Target, a polymerase nucleotidyl transferase domain-containing protein: MSFLQEYREQCRKREDQLRSELKRIVNELVALGAKKVILFGSLVTGDIRPWSDIDLLVILPDDTNSKQWRDRMNDAVVRRVACDILIFNERELEADLPVSIFLREVVSRGEVLYEQ

Starting design, a 90-residue minibinder: NKKSKSYSLSIKFGSKGVDEEKLSPPVKKALKKINKYMDKVQEIVDKTDDDEDEEADQKLMDIFKKMSKFLEKNKDILESAGFKGSIVIQ

This is the structural model for those sequences.
Amino acid sequence: MSFLQEYREQCRKREDQLRSELKRIVNELVALGAKKVILFGSLVTGDIRPWSDIDLLVILPDDTNSKQWRDRMNDAVVRRVACDILIFNERELEADLPVSIFLREVVSRGEVLYEQ
Amino acid sequence: NKKSKSYSLSIKFGSKGVDEEKLSPPVKKALKKINKYMDKVQEIVDKTDDDEDEEADQKLMDIFKKMSKFLEKNKDILESAGFKGSIVIQ
Repeated sequence: MSFLQEYREQCRKREDQLRSELKRIVNELVALGAKKVILFGSLVTGDIRPWSDIDLLVILPDDTNSKQWRDRMNDAVVRRVACDILIFNERELEADLPVSIFLREVVSRGEVLYEQ
Repeated sequence: NKKSKSYSLSIKFGSKGVDEEKLSPPVKKALKKINKYMDKVQEIVDKTDDDEDEEADQKLMDIFKKMSKFLEKNKDILESAGFKGSIVIQ
């Protein structure tokens, strides 16, 4: 098997690993009270590399303290692959959207995996 | 009938939901260098149709060897920021 073939196989295996793990993590985030979960990054664009991670935006109800929820998530959710999980309650997200091109792109171009 | 080349590629990177804007300047610089290596890798992968292209294979191996060396040199700062990675070519 050529080096190019091995590299492409590693990328395919990584994507499978990420998608399997994604299903599990989303279920756990929802069980912890996530209101909306948006996938962004390489799993949406299709540019999977051997070190690609899972990129999620979690939106919580207005009255949920996002820092305390993150602590609960870190205690309760085992992450078997690298994950970049951004956490906002609705009020925080509304405040940051006008000043963050990145967040606007995540909300507009991301793949909604769960919404109450 | 040339002796078939056989490669074992193991790439492992880990991170914990790190906000890149909050990373220290040395870590940001190291990640930018890794991204530049990977842009070159992707360019070769995208333009190569033949899985048996020996020139493409050699270019990819050279880039991954350089990147592996770079990761080892910067291992401590990357790991302290939550990035763990290794590249093994056999």

The site centres on the target's first helix, which presents F3, L4, Y7, R8 and Q10, and on a loop carrying R49, P50 and W51. The binder covers it mainly with its first strand and two helices. Every structure here is a prediction, and every verdict on binding is computed from those structures rather than measured.

## Variant 1: D57L

Problem: Binder D57, in the second helix, touches target S2 and F3 and hydrogen-bonds to the backbone of F3 and L4. Is D57L bad news for predicted binding?

Solution: Yes, it is bad news, and the starting design remains the template, our best so far. No reliable bound arrangement emerges, probably because leucine cannot hydrogen-bond to the exposed backbone at the start of the target's helix.

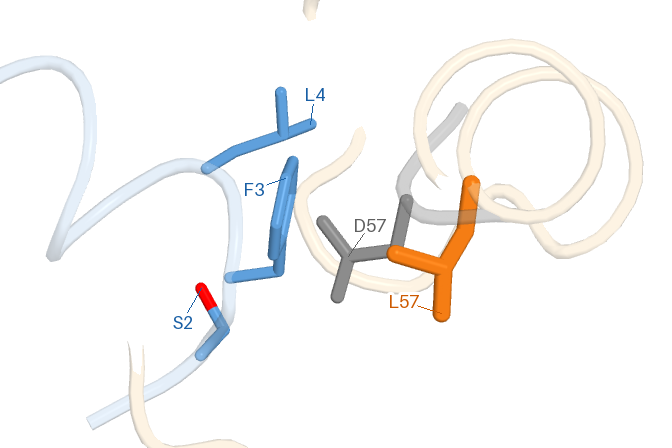
D57L beside target S2, F3 and L4, with the old side chain gray, the new one orange and target residues blue. The close-ups each come from a single predicted structure, whose polar contacts are dashed; the description keeps to bonds found in a majority of the models.

## Variant 2: K16P

Problem: Binder K16 sits in a loop without steady target contact. What happens to binding with K16P?

Solution: Predicted binding stays level, so the template stands. Proline finds no lasting partner either, and the loop seems to tolerate its rigidity.

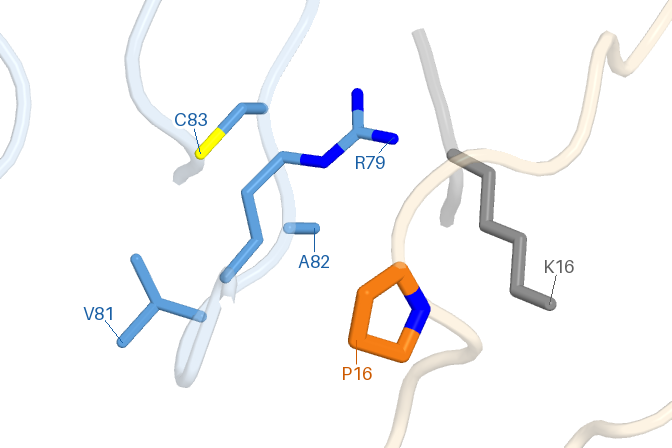
K16P with target R79, V81, A82 and C83.

## Variant 3: G17I

Problem: Binder G17, in the same loop, also lacks a regular target partner. Does the G17I variant lose affinity?

Solution: No, predicted affinity is about preserved, and the template keeps glycine. Isoleucine adds no steady contact, and a salt bridge from binder D39 to target R49 disappears at little apparent cost.

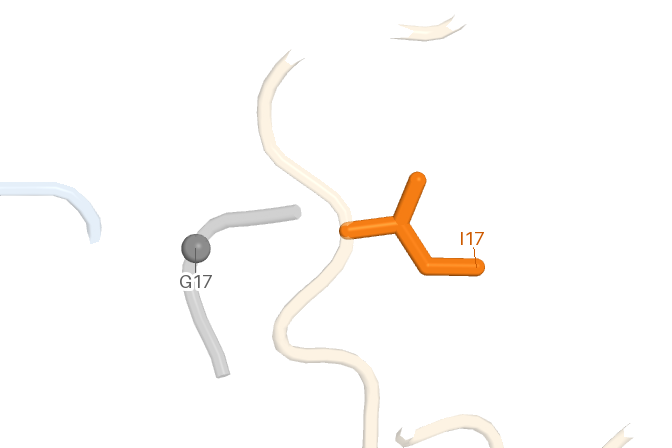
G17I, with the old binder laid onto the new pose and no target residue near enough to draw.

## Variant 4: I11M/F13N/D51S/F64Q

Problem: On the binder's first strand, I11 touches target P50 and W51, and F13 touches W51. Binder loop residue D51 engages target S2, Q5 and R8, while second-helix F64 meets target F3 and Y7. Would I11M/F13N/D51S/F64Q tighten or loosen the grip?

Solution: It is predicted to loosen it greatly, and the template stays. The binder cannot be placed with confidence. Making two aromatic side chains polar plausibly strips away hydrophobic packing, though no single change can be blamed.

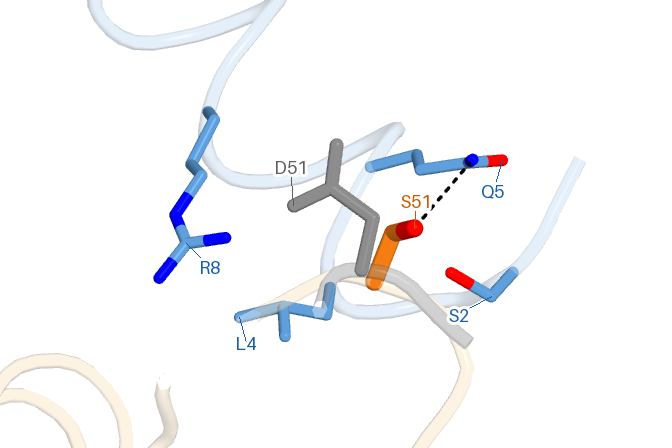
D51S with target S2, L4, Q5 and R8.

## Variant 5: M38K

Problem: Binder M38, in the first helix, rests against target Y7, R49 and W51. Is M38K predicted to improve on the template?

Solution: Yes, and it becomes the new template. Lysine touches only target W51, while target R49 trades its salt bridge with binder D39 for a hydrogen bond and packing with binder Q42. Perhaps lysine's slender stem suits the tryptophan while its charge nudges the arginine toward a new partner.

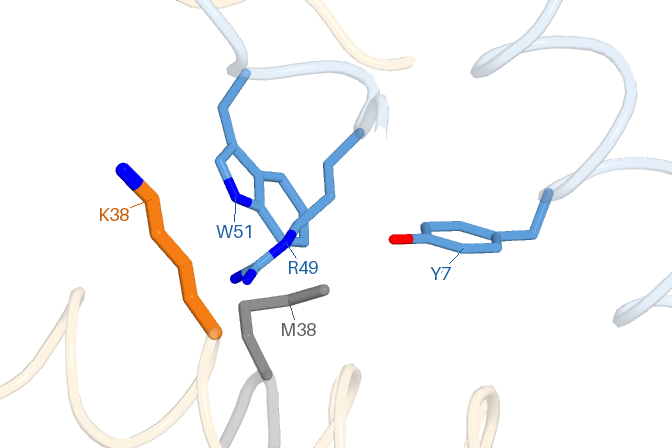
M38K with target Y7, R49 and W51.

## Variant 6: S6T

Problem: Binder loop residue S6 just grazes target M1. Is S6T likely to harm binding?

Solution: No, it is predicted to be neutral and is not kept. Threonine has no steady target contact, and added packing between binder L9 and target Q10 brings no clear benefit.

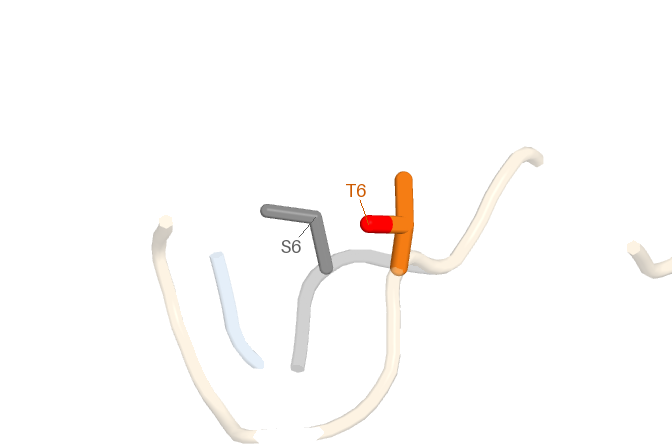
S6T, with the old binder laid onto the new pose and no target residue within drawing range.

## Variant 7: V41Y/V45W/D46H/F64S

Problem: In the binder's first helix, V41 touches target Y7 and W51, V45 engages target L4, Y7 and R8, and D46 has no steady partner. Binder F64 meets target F3, Y7 and W51. Is V41Y/V45W/D46H/F64S bad news for binding?

Solution: Yes, predicted binding is far worse, so the template holds. No convincing complex forms. Large rings may crowd the space the valines fill while serine leaves a hollow, but these effects cannot be separated.

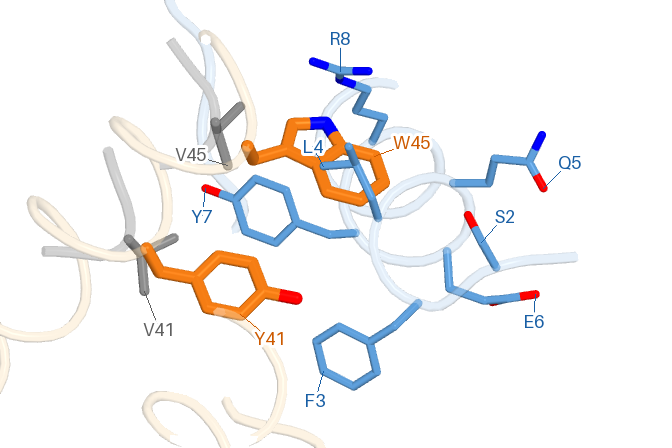
V45W and V41Y, laid onto the earlier design's pose, with target S2 through R8.

## Variant 8: I89M

Problem: Binder I89, on the second strand, leans on target F3. What happens to binding with I89M?

Solution: Computed binding stays level, and isoleucine remains. Methionine also reaches target F3, and binder L9 gains packing on target Q10. Either hydrophobic side chain seems adequate.

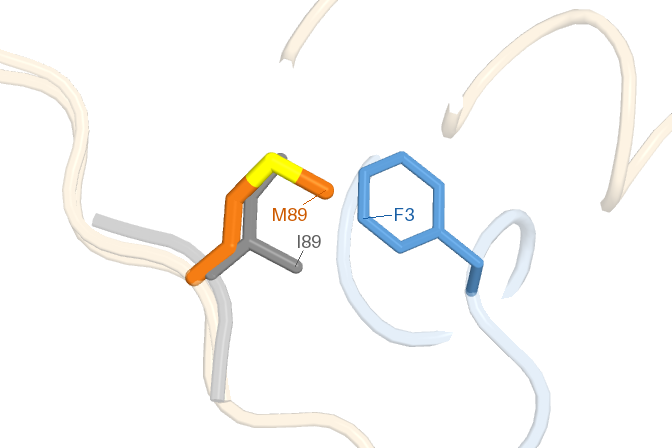
I89M beside target F3.

## Variant 9: D51S

Problem: Binder D51 hydrogen-bonds through its backbone to target S2, touches Q5 and forms a salt bridge with R8. Does D51S alone lose affinity?

Solution: No, expected affinity is roughly preserved, and the template is unchanged. Serine keeps the contacts with target S2 and Q5, so the salt bridge looks dispensable. This points to the other changes as the trouble in variant 4.

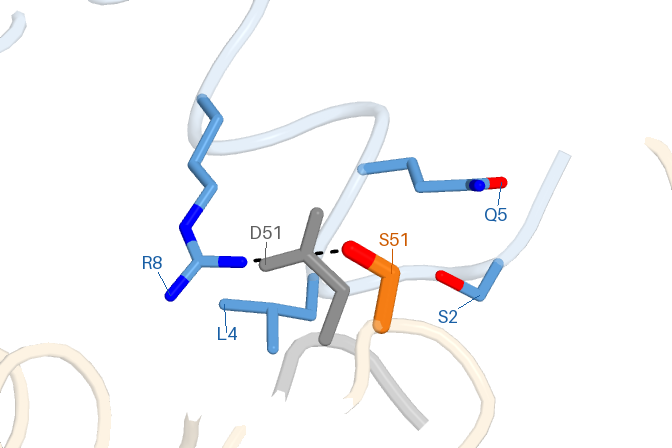
D51S with target S2, L4, Q5 and R8.

## Variant 10: G14E

Problem: Binder G14, on the first strand, makes no lasting target contact. Would G14E tighten or loosen the grip?

Solution: It tightens the predicted grip and joins the template. Glutamate forms a salt bridge with target R14, touches V81 and hydrogen-bonds to the backbone of A82. Binder L9 and I11 also gain contacts with target Q10. The benefit probably comes from extending the interface where glycine has no side chain to offer.

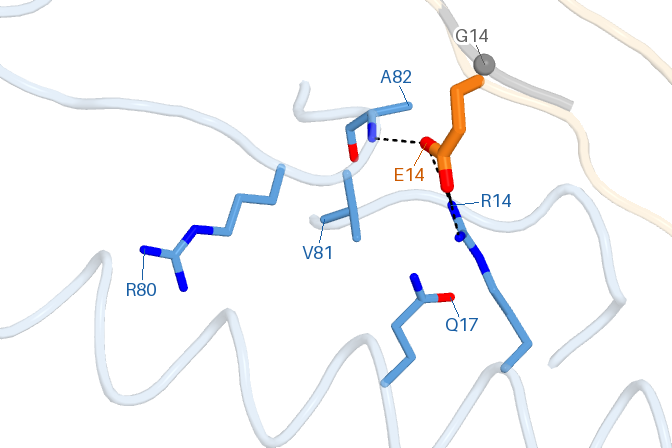
G14E with target R14, Q17, R80, V81 and A82.

## Variant 11: K38Y

Problem: Binder K38 lies against target W51. Is K38Y predicted to be an improvement?

Solution: No, it is a large step backward, and lysine stays. Tyrosine only brushes target R49, and binder E14 loses its hold on target R14, V81 and A82. A rigid ring may fit poorly here and disturb the binder's seating farther away.

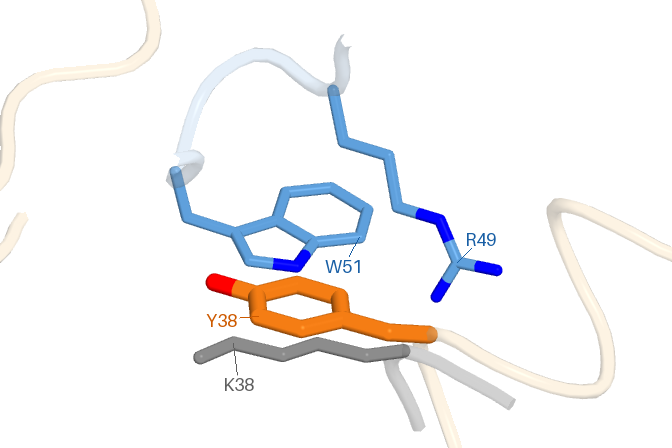
K38Y with target R49 and W51.

## Variant 12: Y7F/F13Y/D51V/D57I

Problem: Binder loop residue Y7 touches target S2 and F3, and binder F13 touches target W51. Binder D51 and D57 hold the start of the target's first helix. Is Y7F/F13Y/D51V/D57I likely to harm binding?

Solution: Yes, the predicted harm is large, and the template stands. Binder F7, Y13 and V51 keep most earlier contacts, but I57 makes no hydrogen bonds, and I11 loses packing on target Y7 and Q10. The result with D57L makes D57I a suspect, though it is not isolated here.

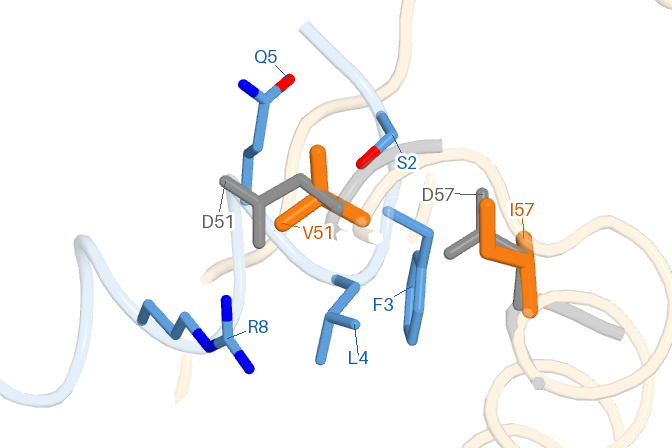
D51V and D57I with target S2, F3, L4, Q5 and R8.

## Variant 13: K38V

Problem: Consider again binder K38, against target W51. Is K38V bad news for binding?

Solution: Yes, modelled binding falls sharply, so lysine is retained. Valine still touches target W51, but binder I11 loses target Q10 and binder E14 loses its salt bridge to target R14. Touching the tryptophan is apparently not enough; lysine's length and charge may both matter.

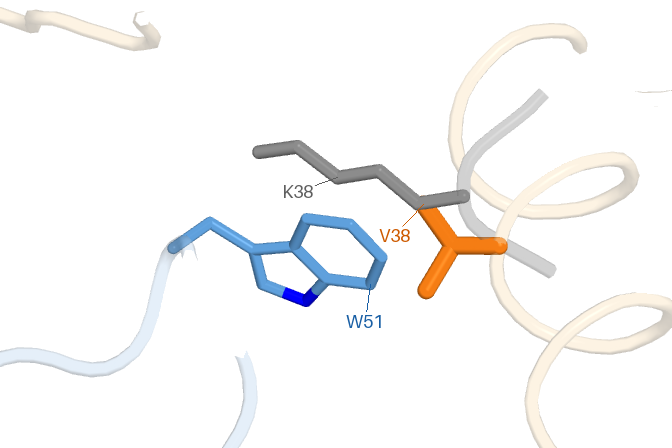
K38V beside target W51.

## Variant 14: Y7F/L9D/S15A/E52P

Problem: Binder Y7 touches target S2 and F3, and first-strand L9 nestles among target F3, E6, Y7 and Q10. Binder S15 grazes target A82, while binder loop residue E52 has no steady partner. What happens to binding with Y7F/L9D/S15A/E52P?

Solution: Predicted binding deteriorates greatly, and none of these changes is kept. The binder shifts, its D9 makes no steady contact, and its I11 loses target Y7 and Q10. Binder K12 also approaches the like-charged target R14. Placing a charge in leucine's largely hydrophobic niche is a plausible cause, though the other changes may contribute.

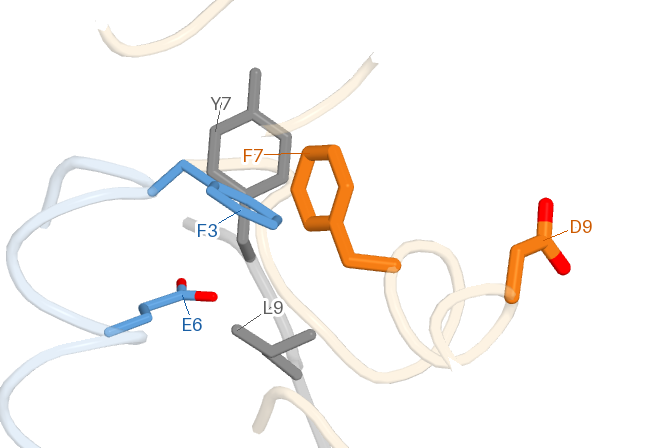
Y7F and L9D with target F3 and E6, the old binder laid onto the new pose.

## Variant 15: D57N

Problem: Binder D57 touches target S2 and F3 and hydrogen-bonds to the backbone of F3 and L4. Does the D57N variant lose affinity?

Solution: No, predicted affinity is about the same, and the template keeps aspartate. Asparagine preserves the hydrogen bonds, which suggests that they matter more than the negative charge.

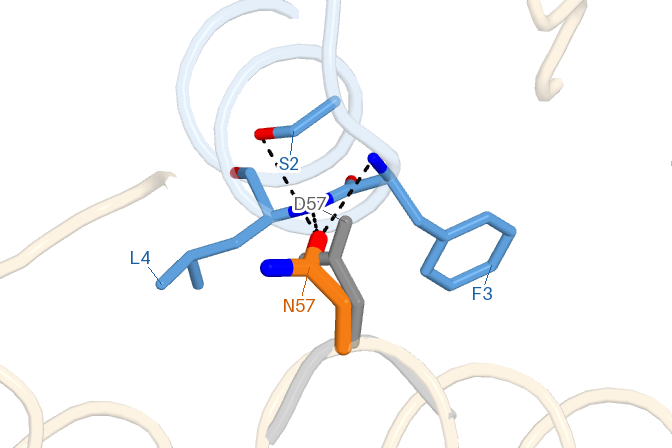
D57N with target S2, F3 and L4.

## Variant 16: S8T/K16F/Q42D/F64L

Problem: Binder S8, on the first strand, skims target E6, and binder K16 has no steady partner. Binder Q42 hydrogen-bonds to target R49, while binder F64 touches target F3, Y7 and W51. Would S8T/K16F/Q42D/F64L tighten or loosen the grip?

Solution: It is predicted to tighten it, and this variant becomes the template. Binder F16 lies against target R79, R80 and V81, and binder D42 and D46 form salt bridges with target R49. Binder L64 touches only target F3, but binder L60 now reaches target Y7 and binder M67 reaches target W51. Binder T8 has no steady contact. Wider packing and complementary charge may both help, but no change earns the credit alone.

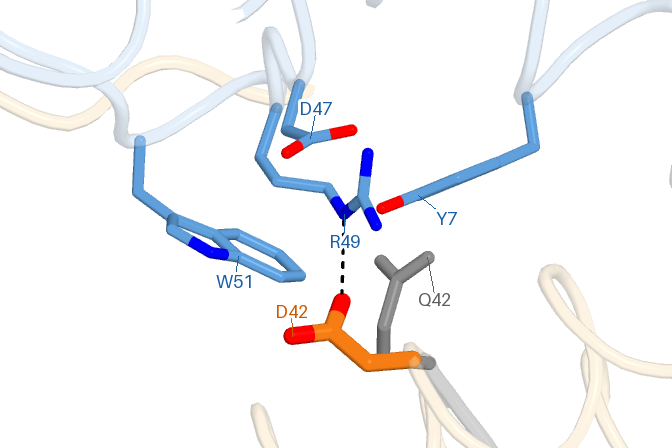
Q42D with target Y7, D47, R49 and W51.

## What this target wants

The best design carries S8T/G14E/K16F/M38K/Q42D/F64L and has a confidently modelled interface, with far better predicted binding than the start: NKKSKSYTLSIKFESFGVDEEKLSPPVKKALKKINKYKDKVDEIVDKTDDDEDEEADQKLMDILKKMSKFLEKNKDILESAGFKGSIVIQ

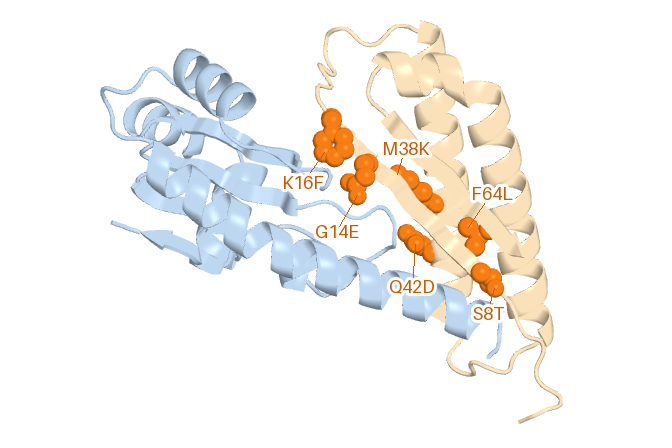
The final complex, target pale blue and binder pale orange, with side chains that differ from the start as orange spheres.

The predictions favor a hydrophobic surface over target F3, L4, Y7 and W51, supplied chiefly by binder L9, I11, F13, V41, V45, L60 and L64. At its edge, binder position 57 needs a hydrogen-bond acceptor, aspartate or asparagine, for the start of the target's helix. At binder position 38, lysine is favored over methionine, and strongly over tyrosine or valine.

Around this core, the predictions favor glutamate at binder position 14, facing target R14. With less certainty, because the changes arrive together, they favor aspartate at binder 42 facing target R49 and phenylalanine at binder 16 against target R79 to V81. Binder positions 6, 17 and 89 tolerate the single changes tried, as does 51.

They argue against a hydrophobic side chain at binder 57. On the evidence of combined changes, they also discourage polar or charged residues at binder 9, 13 and 64, and bulky rings at 41 and 45.